# Designing a nanobody against a PqqD family protein from Halomonas

The target is a PqqD family protein from Halomonas; the binder is a nanobody. The structures and binding effects described here were all computed from structural models, and none was measured.

Target sequence, numbered sequentially from 1: MMINSGSIVRRNPVIIAAGVDEEIVMMSSDCGQYFGLSSVAAHIWRLMEEPVRIDTLVELLCEHYDIDPASCEADTLDFAKKMLDAGLFEEINY

Starting nanobody, also numbered sequentially rather than by an antibody scheme: QVQLQESGGGLVQAGGSLRLSCKASGITFSDSLVTWYRQAPGKERELVALIFDGGFTYTVDSVKGRFTISRDNVQNTVYLEMNNLKPEDTAVYYCNAFAFGRFRDYWGQGTQVTVSS

## Trial 1: D53W and D105R

The first trial made two edits to the starting design. D53, in CDR2, hydrogen-bonded through its side chain to the target's S38, reaching both that loop residue's backbone and its side chain. D105, in CDR3, formed a salt bridge with the target's K82 but also sat close to two target acids, D75 and D78. D53W put a large aromatic ring in place of the first acid, and D105R reversed the charge of the second.

Predicted affinity decreased sharply, and the starting design remained the running best. The model gave no reliable placement for the variant, so there are no new contacts to read. A likely factor is the loss of both acids' polar contacts, though the pair cannot be separated.

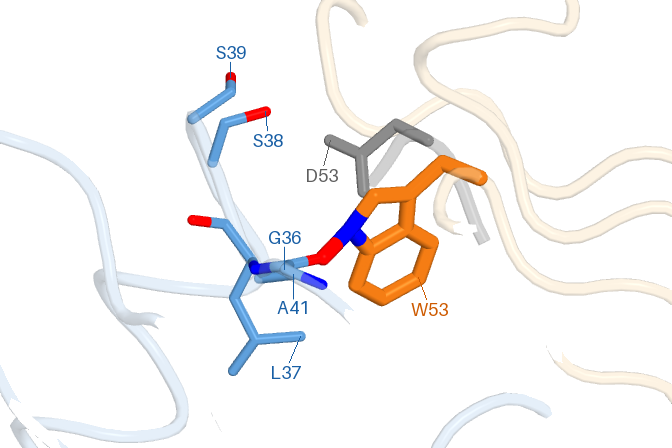
Close-up of the D53W edit near the target's G36, L37, S38, S39 and A41, with the old side chain in gray, the new one in orange and the target's residues in blue. Each close-up shows one of several predicted models, with close polar atoms joined by dashes; the description keeps to bonds found in a majority of the models.

## Trial 2: G55I and F56L

Both edits fell in CDR2. G55 made only slight contact with the target's F35, while F56 lay against F35, on a strand, and L88, in a loop. G55I added a branched side chain where there had been none; F56L exchanged an aromatic ring for a smaller aliphatic group.

The running best stood, because predicted affinity decreased by a large margin. No dependable pose came out of the modelling. The added bulk at 55 and the lost ring at 56 are both plausible causes, and this trial does not say which mattered.

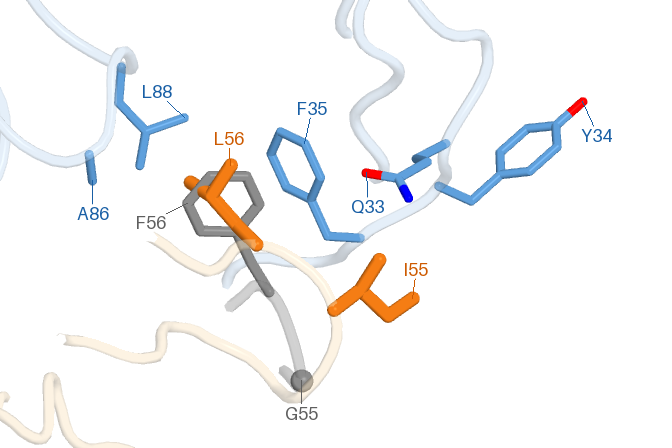
Close-up of F56L and G55I near the target's Q33, Y34, F35, A86 and L88.

## Trial 3: F52W

F52, in CDR2, rested on a greasy patch of the target formed by L37, M83 and L88. F52W kept the aromatic character but enlarged the side chain, and it was the only edit.

Predicted affinity decreased, plainly though less severely than in the trials before, and the edit was not carried forward. The variant's position at the interface could not be modelled with confidence. Since tryptophan is also aromatic and largely nonpolar, its greater size is the likeliest problem, which would suggest a pocket already well filled by phenylalanine.

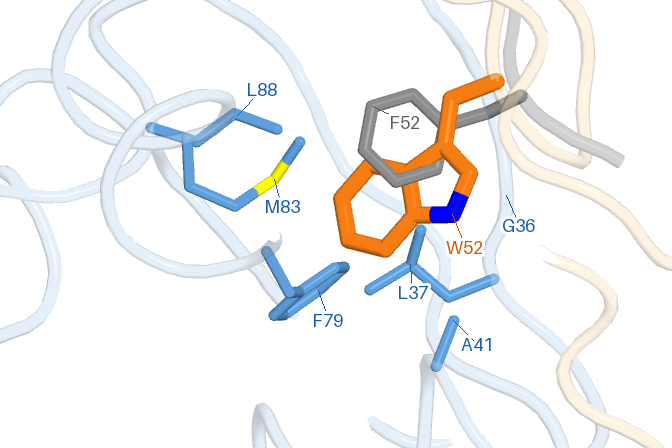
Close-up of F52W near the target's G36, L37, A41, F79, M83 and L88.

## Trial 4: D53T

This trial returned to D53 alone, with its side-chain hydrogen bonds to the backbone and side chain of the target's S38. D53T kept a polar group able to hydrogen-bond but made it shorter and removed the negative charge.

The result was a large predicted loss: affinity decreased well below that of the running best, which was retained. Again there was no trustworthy pose. Polarity alone was apparently not enough here, and the missing charge is a reasonable suspect.

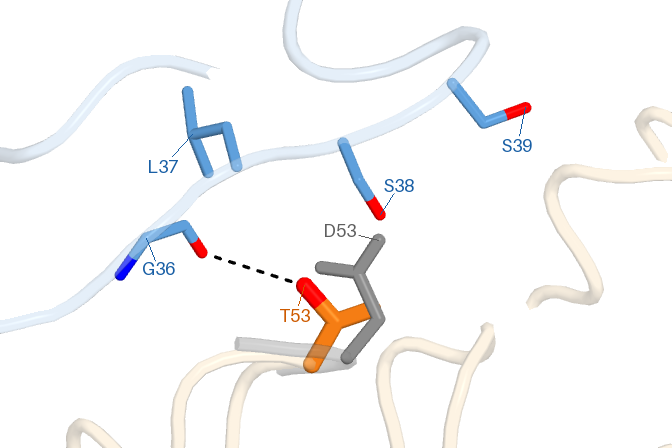
Close-up of D53T near the target's G36, L37, S38 and S39.

## Trial 5: D53V

The same aspartate, with the same hydrogen bonds to the target's S38, was next replaced by valine. D53V removed the charge and all of the side chain's hydrogen-bonding ability.

Once more predicted affinity decreased greatly, and the running best was unchanged. The model offered no firm arrangement of the interface. Valine's nonpolar side chain cannot replace the aspartate's hydrogen bonds to S38, which probably contributed.

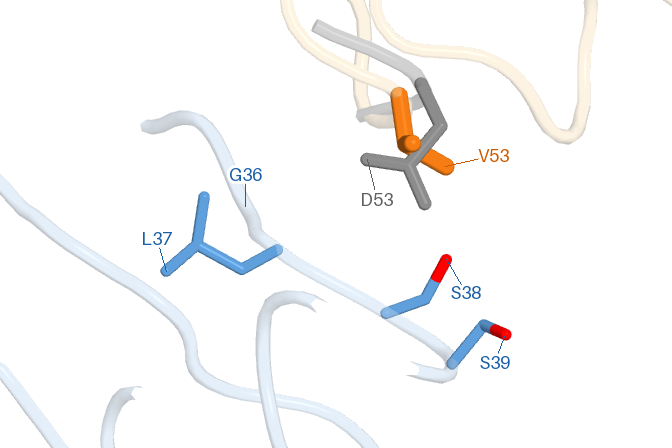
Close-up of D53V, laid onto the earlier design's pose, near the target's G36, L37, S38 and S39.

## Trial 6: D31R and F100I

D31, in CDR1, made only passing contact with the target's S39. F100, in CDR3, lay against V40, A41 and F79, all on target helices. D31R reversed a charge at the edge of the contact area, while F100I replaced an aromatic ring with a branched aliphatic side chain.

Against the running best, predicted affinity decreased heavily, so neither edit was kept. With no confident model of the variant, the cause stays open. Losing the ring at 100 may have hurt, since F100 had the more extensive contacts, but the charge reversal at 31 could also have played a part.

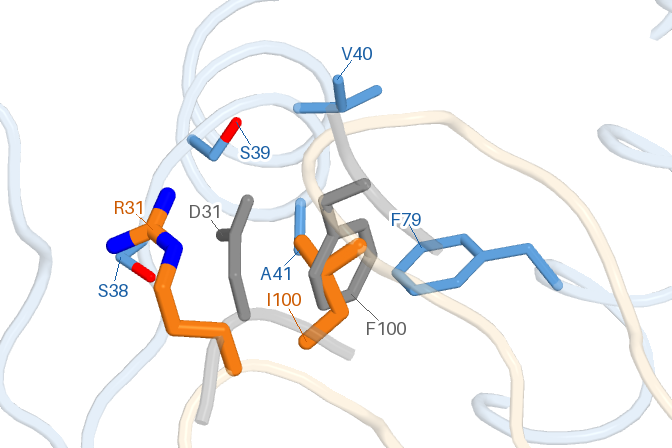
Close-up of F100I and D31R near the target's S38, S39, V40, A41 and F79.

## Trial 7: T35N and F100L

F100, still touching the target's V40, A41 and F79, was changed again, this time to leucine. The accompanying edit, T35N, altered a CDR1 residue that made slight contact with the target's K82.

This pair also failed to displace the running best; predicted affinity decreased by a wide margin. No reliable pose was found. Leucine is nonpolar but not aromatic, so the outcome is consistent with a preference for a ring at 100, although T35N prevents a firm conclusion.

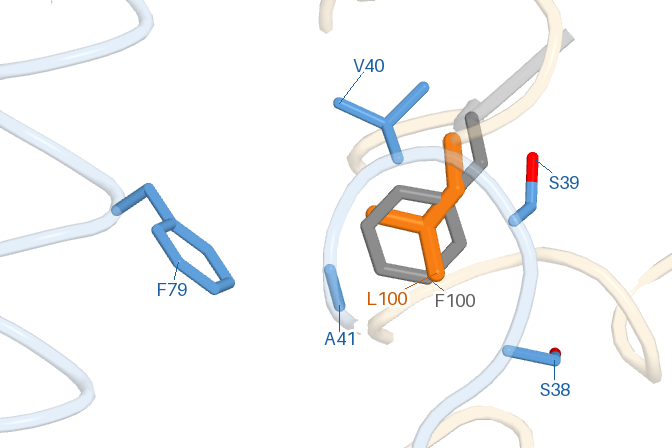
Close-up of F100L near the target's S38, S39, V40, A41 and F79.

## Trial 8: Y58T and D105N

Y58, in CDR2, lay against the target's D85 and A86, and its side chain hydrogen-bonded to the backbone of D85. D105 held its salt bridge with K82 while facing the like charges of D75 and D78. Y58T cut the tyrosine down to a small polar residue, and D105N neutralized the aspartate while keeping a similar size.

Predicted affinity increased, and the double variant became the running best. N105 now hydrogen-bonded to D75, D78 and K82, whereas T58 kept only a light touch on A86. Elsewhere, L47 gained contact with K82 and D85, and F52 with A41; L33 lost K82, and F103 lost V40. Relief of the repulsion between D105 and the target's acids is a likely benefit, but the trial does not isolate it from Y58T.

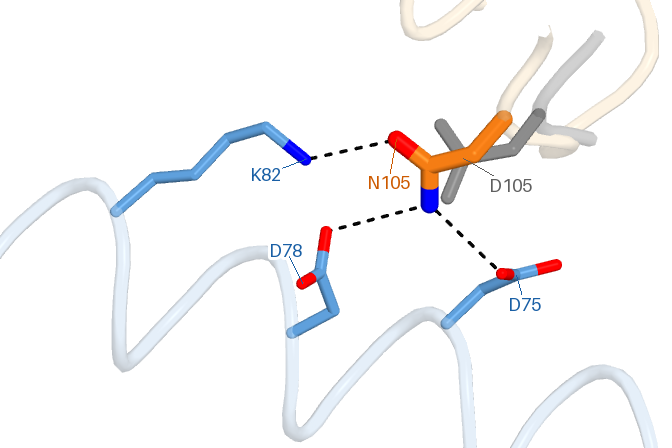
Close-up of D105N near the target's D75, D78 and K82.

## Trial 9: F52S and G55H

In the new running best, F52 covered the target's L37, A41, M83 and L88, and G55 lightly touched F35 and G36. F52S replaced the ring with a very small polar group. G55H placed an aromatic, polar side chain on the glycine's position.

A large decrease in predicted affinity followed, and the edits were dropped. The model did not settle on a dependable pose. Serine is too small and polar to replace the phenylalanine's nonpolar contact, a probable reason for at least part of the loss.

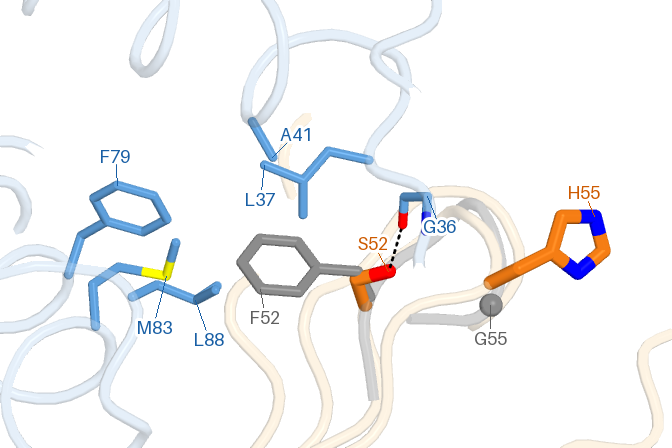
Close-up of F52S and G55H near the target's G36, L37, A41, F79, M83 and L88.

## Trial 10: F103Y and R104H

These neighbors sit in CDR3. F103 nestled against the target's L61, Y65, I67 and C72, and R104 made slight contact with S71 and D75. F103Y added a hydroxyl to the ring; R104H replaced a long, positively charged side chain with a shorter aromatic one.

With both edits in place, predicted affinity increased, and they were carried forward. Y103 kept Y65, I67 and C72, lost L61, and gained contact with V40 and D75 plus a hydrogen bond to T76. H104 touched and hydrogen-bonded to D75, and the backbone of N105 also bonded to D75. F100 lost its contact with F79. The added polar contacts around D75 and T76 may explain the gain, with credit shared between the edits.

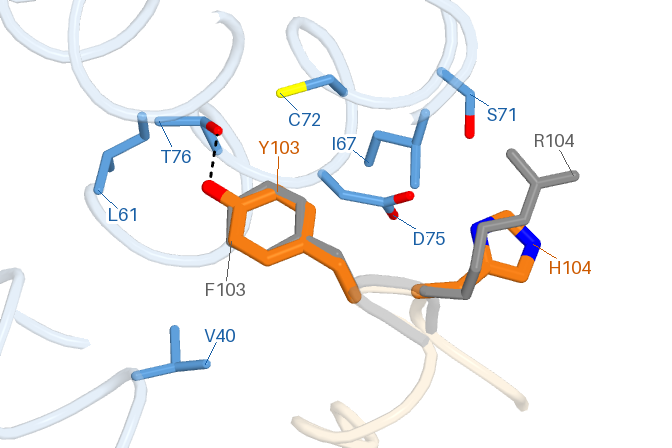
Close-up of F103Y and R104H near the target's V40, L61, I67, S71, C72, D75 and T76.

## Trial 11: L50R and Y103I

L50, in CDR2, lay against the target's A86. Y103 had its contacts with V40, Y65, I67, C72 and D75, and its hydrogen bond to T76. L50R brought in a long, charged side chain; Y103I removed both the ring and the hydroxyl.

Neither edit was kept, as predicted affinity decreased sharply relative to the running best. The modelling left the variant's pose uncertain. Isoleucine cannot make the side-chain hydrogen bond to T76, and arginine is a poor match for nonpolar A86; either change could be responsible.

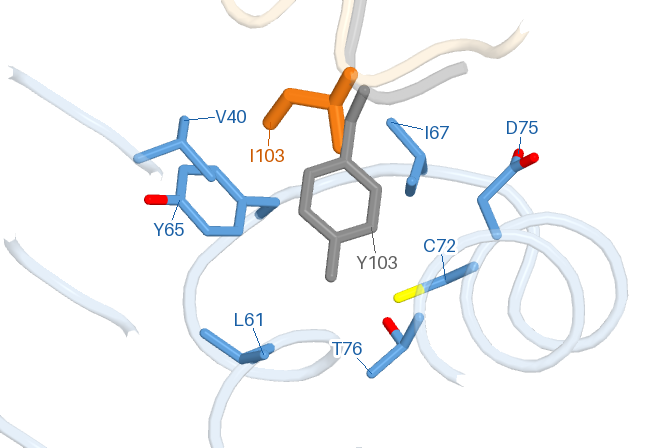
Close-up of Y103I, laid onto the earlier design's pose, near the target's V40, L61, Y65, I67, C72, D75 and T76.

## Trial 12: D53N

D53 still hydrogen-bonded to the target's S38 in the running best. D53N, made alone, kept nearly the same size and shape but removed the negative charge.

Predicted affinity decreased by a large amount, leaving the running best in place. This time the pose could be read: N53 retained a hydrogen bond to S38. Nearby, however, G54 lost its backbone-to-backbone hydrogen bond with G36, and F56 lost contact with M26. The loss of charge is the likely root, because the bond to S38 alone did not preserve the prediction.

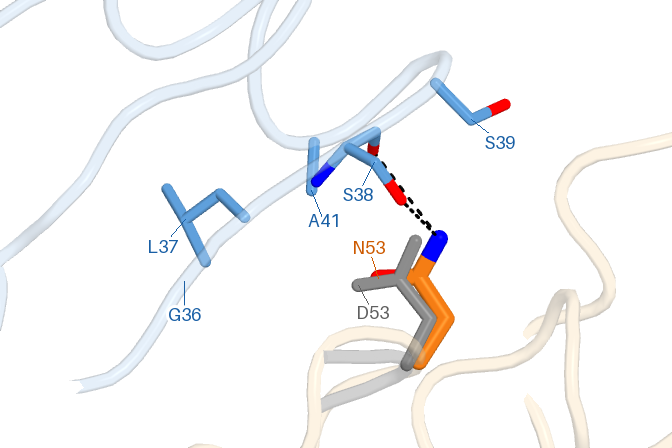
Close-up of D53N near the target's G36, L37, S38, S39 and A41.

## Trial 13: F52H and H104Y

F52 was covering the target's L37, A41, M83 and L88, while H104 touched and hydrogen-bonded to D75. F52H kept an aromatic ring but made it smaller and more polar. H104Y exchanged the histidine for a larger phenolic ring.

The predicted effect was strongly unfavorable: affinity decreased far below the running best, and both edits were set aside. H52 reached L37, F79 and M83 but not A41 or L88, and Y104 had no lasting contact with the target. F98 gained D78, and F100 gained L61 and I67 while losing A41; Y37 lost K82, and Y103 lost V40. The more polar ring at 52 and the lost bond to D75 are both plausible contributors.

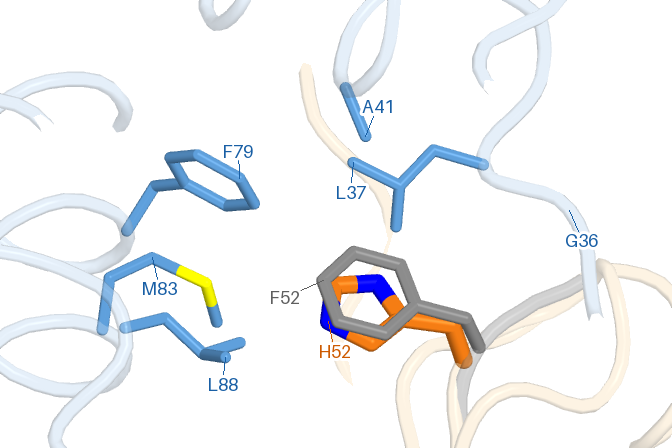
Close-up of F52H near the target's G36, L37, A41, F79, M83 and L88.

## Trial 14: L50F

L50, resting on the target's A86, was edited alone. L50F kept the position nonpolar but introduced a bulkier aromatic ring.

Predicted affinity decreased markedly, so leucine stayed in the running best. F50 still met A86, and L33 and F100 even gained K82 and F79, respectively. Against that, L47 lost D85, F52 lost A41, and G54 lost its backbone bond with G36. The extra bulk may have disturbed its neighbors, but these contacts do not fully explain so large a drop.

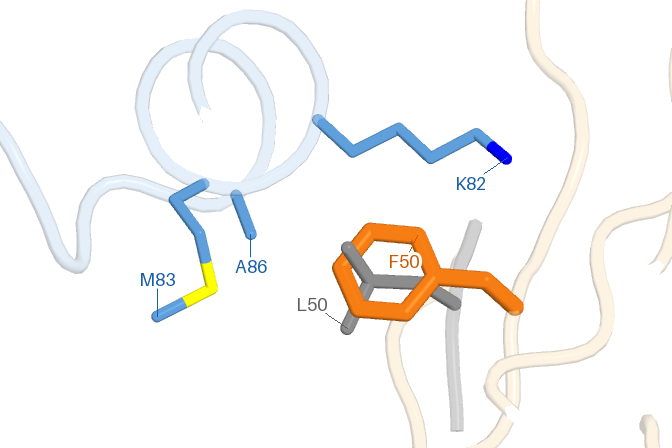
Close-up of L50F near the target's K82, M83 and A86.

## Trial 15: F100Y

In the running best, F100 lay against the target's V40 and A41. F100Y, the only edit, kept the ring and added a hydroxyl.

Predicted affinity increased, making this variant the new running best. Y100 held V40 and A41 and added contact with S39, while F98 gained V40. A tyrosine can keep the nonpolar contact of a phenylalanine while tolerating a more polar neighbor such as S39, which probably helped.

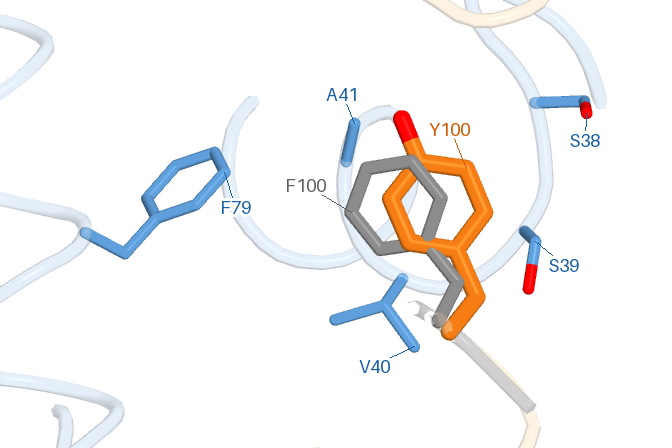
Close-up of F100Y near the target's S38, S39, V40, A41 and F79.

## Trial 16: Y103F and H104R

Y103 touched V40, Y65, I67, C72 and D75 on the target and hydrogen-bonded to T76; H104 touched and hydrogen-bonded to D75. Y103F removed the hydroxyl, and H104R restored a long, positively charged side chain, so the pair returned both positions to their starting residues.

Predicted affinity decreased greatly, and the running best kept Y103 and H104. F103 regained L61 but lost D75 and the bond to T76. R104 formed a salt bridge with D75 and a hydrogen bond to S71, while F52 lost A41 and F98 lost V40. The missing bond to T76 is one likely cost; evidently the new salt bridge did not offset the losses in the model.

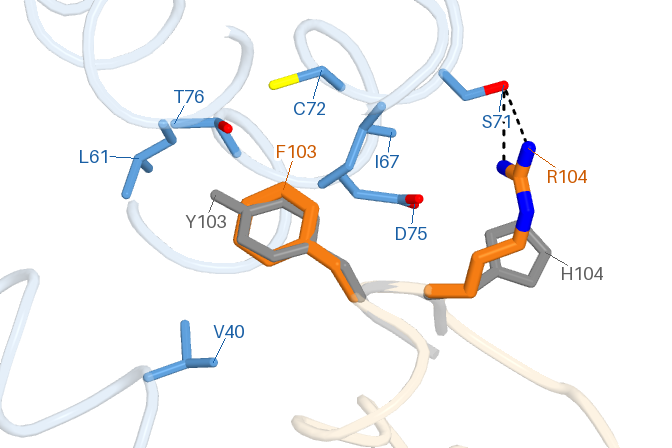
Close-up of Y103F and H104R near the target's V40, L61, I67, S71, C72, D75 and T76.

## The final design

The overall best was the variant from trial 15, which carries Y58T, F100Y, F103Y, R104H and D105N. Its predicted affinity is far higher than that of the starting design, and its interface was modelled with confidence.

Final nanobody: QVQLQESGGGLVQAGGSLRLSCKASGITFSDSLVTWYRQAPGKERELVALIFDGGFTTTVDSVKGRFTISRDNVQNTVYLEMNNLKPEDTAVYYCNAFAYGRYHNYWGQGTQVTVSS

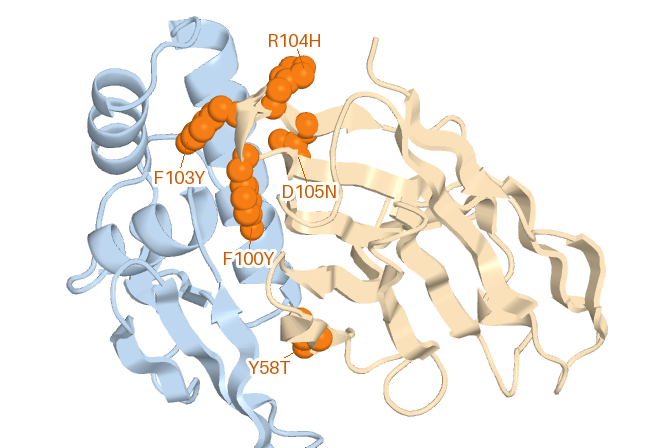
The whole final complex, with the target in pale blue, the binder in pale orange and the side chains that differ from the start shown as orange spheres.

## What this target wants from a binder

The predictions favor a binder that joins a nonpolar CDR2 surface to a more polar, aromatic CDR3. In CDR2, F52 should fill the patch around the target's L37, A41, M83 and L88. Tryptophan lowered the prediction on its own, and serine and histidine did so alongside other edits. Leucine suits position 50, near A86: phenylalanine was worse alone, and arginine was worse in a pair. F56 and the small G55 also look worth keeping, though they were never tested separately from other edits.

D53 gives the firmest lesson. Threonine, valine and asparagine each caused a large predicted loss alone, and tryptophan did so in a pair. The predictions favor an acid here beside S38, and asparagine's result suggests that a hydrogen bond without the charge is not enough.

In CDR3, position 100 favors an aromatic residue against V40 and A41, with tyrosine better than phenylalanine. The poor results for isoleucine and leucine agree, but each came with a second edit. Y103, which reaches T76 and a nonpolar surface including I67 and C72, and H104, which meets D75, are favored together; their separate contributions are unknown. N105 suits the mixed charges of D75, D78 and K82, but its gain arrived with Y58T, so the benefit of either edit alone remains unproven.

What to avoid, according to these predictions, is removing the charge at 53, enlarging 50 or 52, or giving up the ring at 100. An added salt bridge to D75 is also no safe substitute for the Y103 and H104 pairing.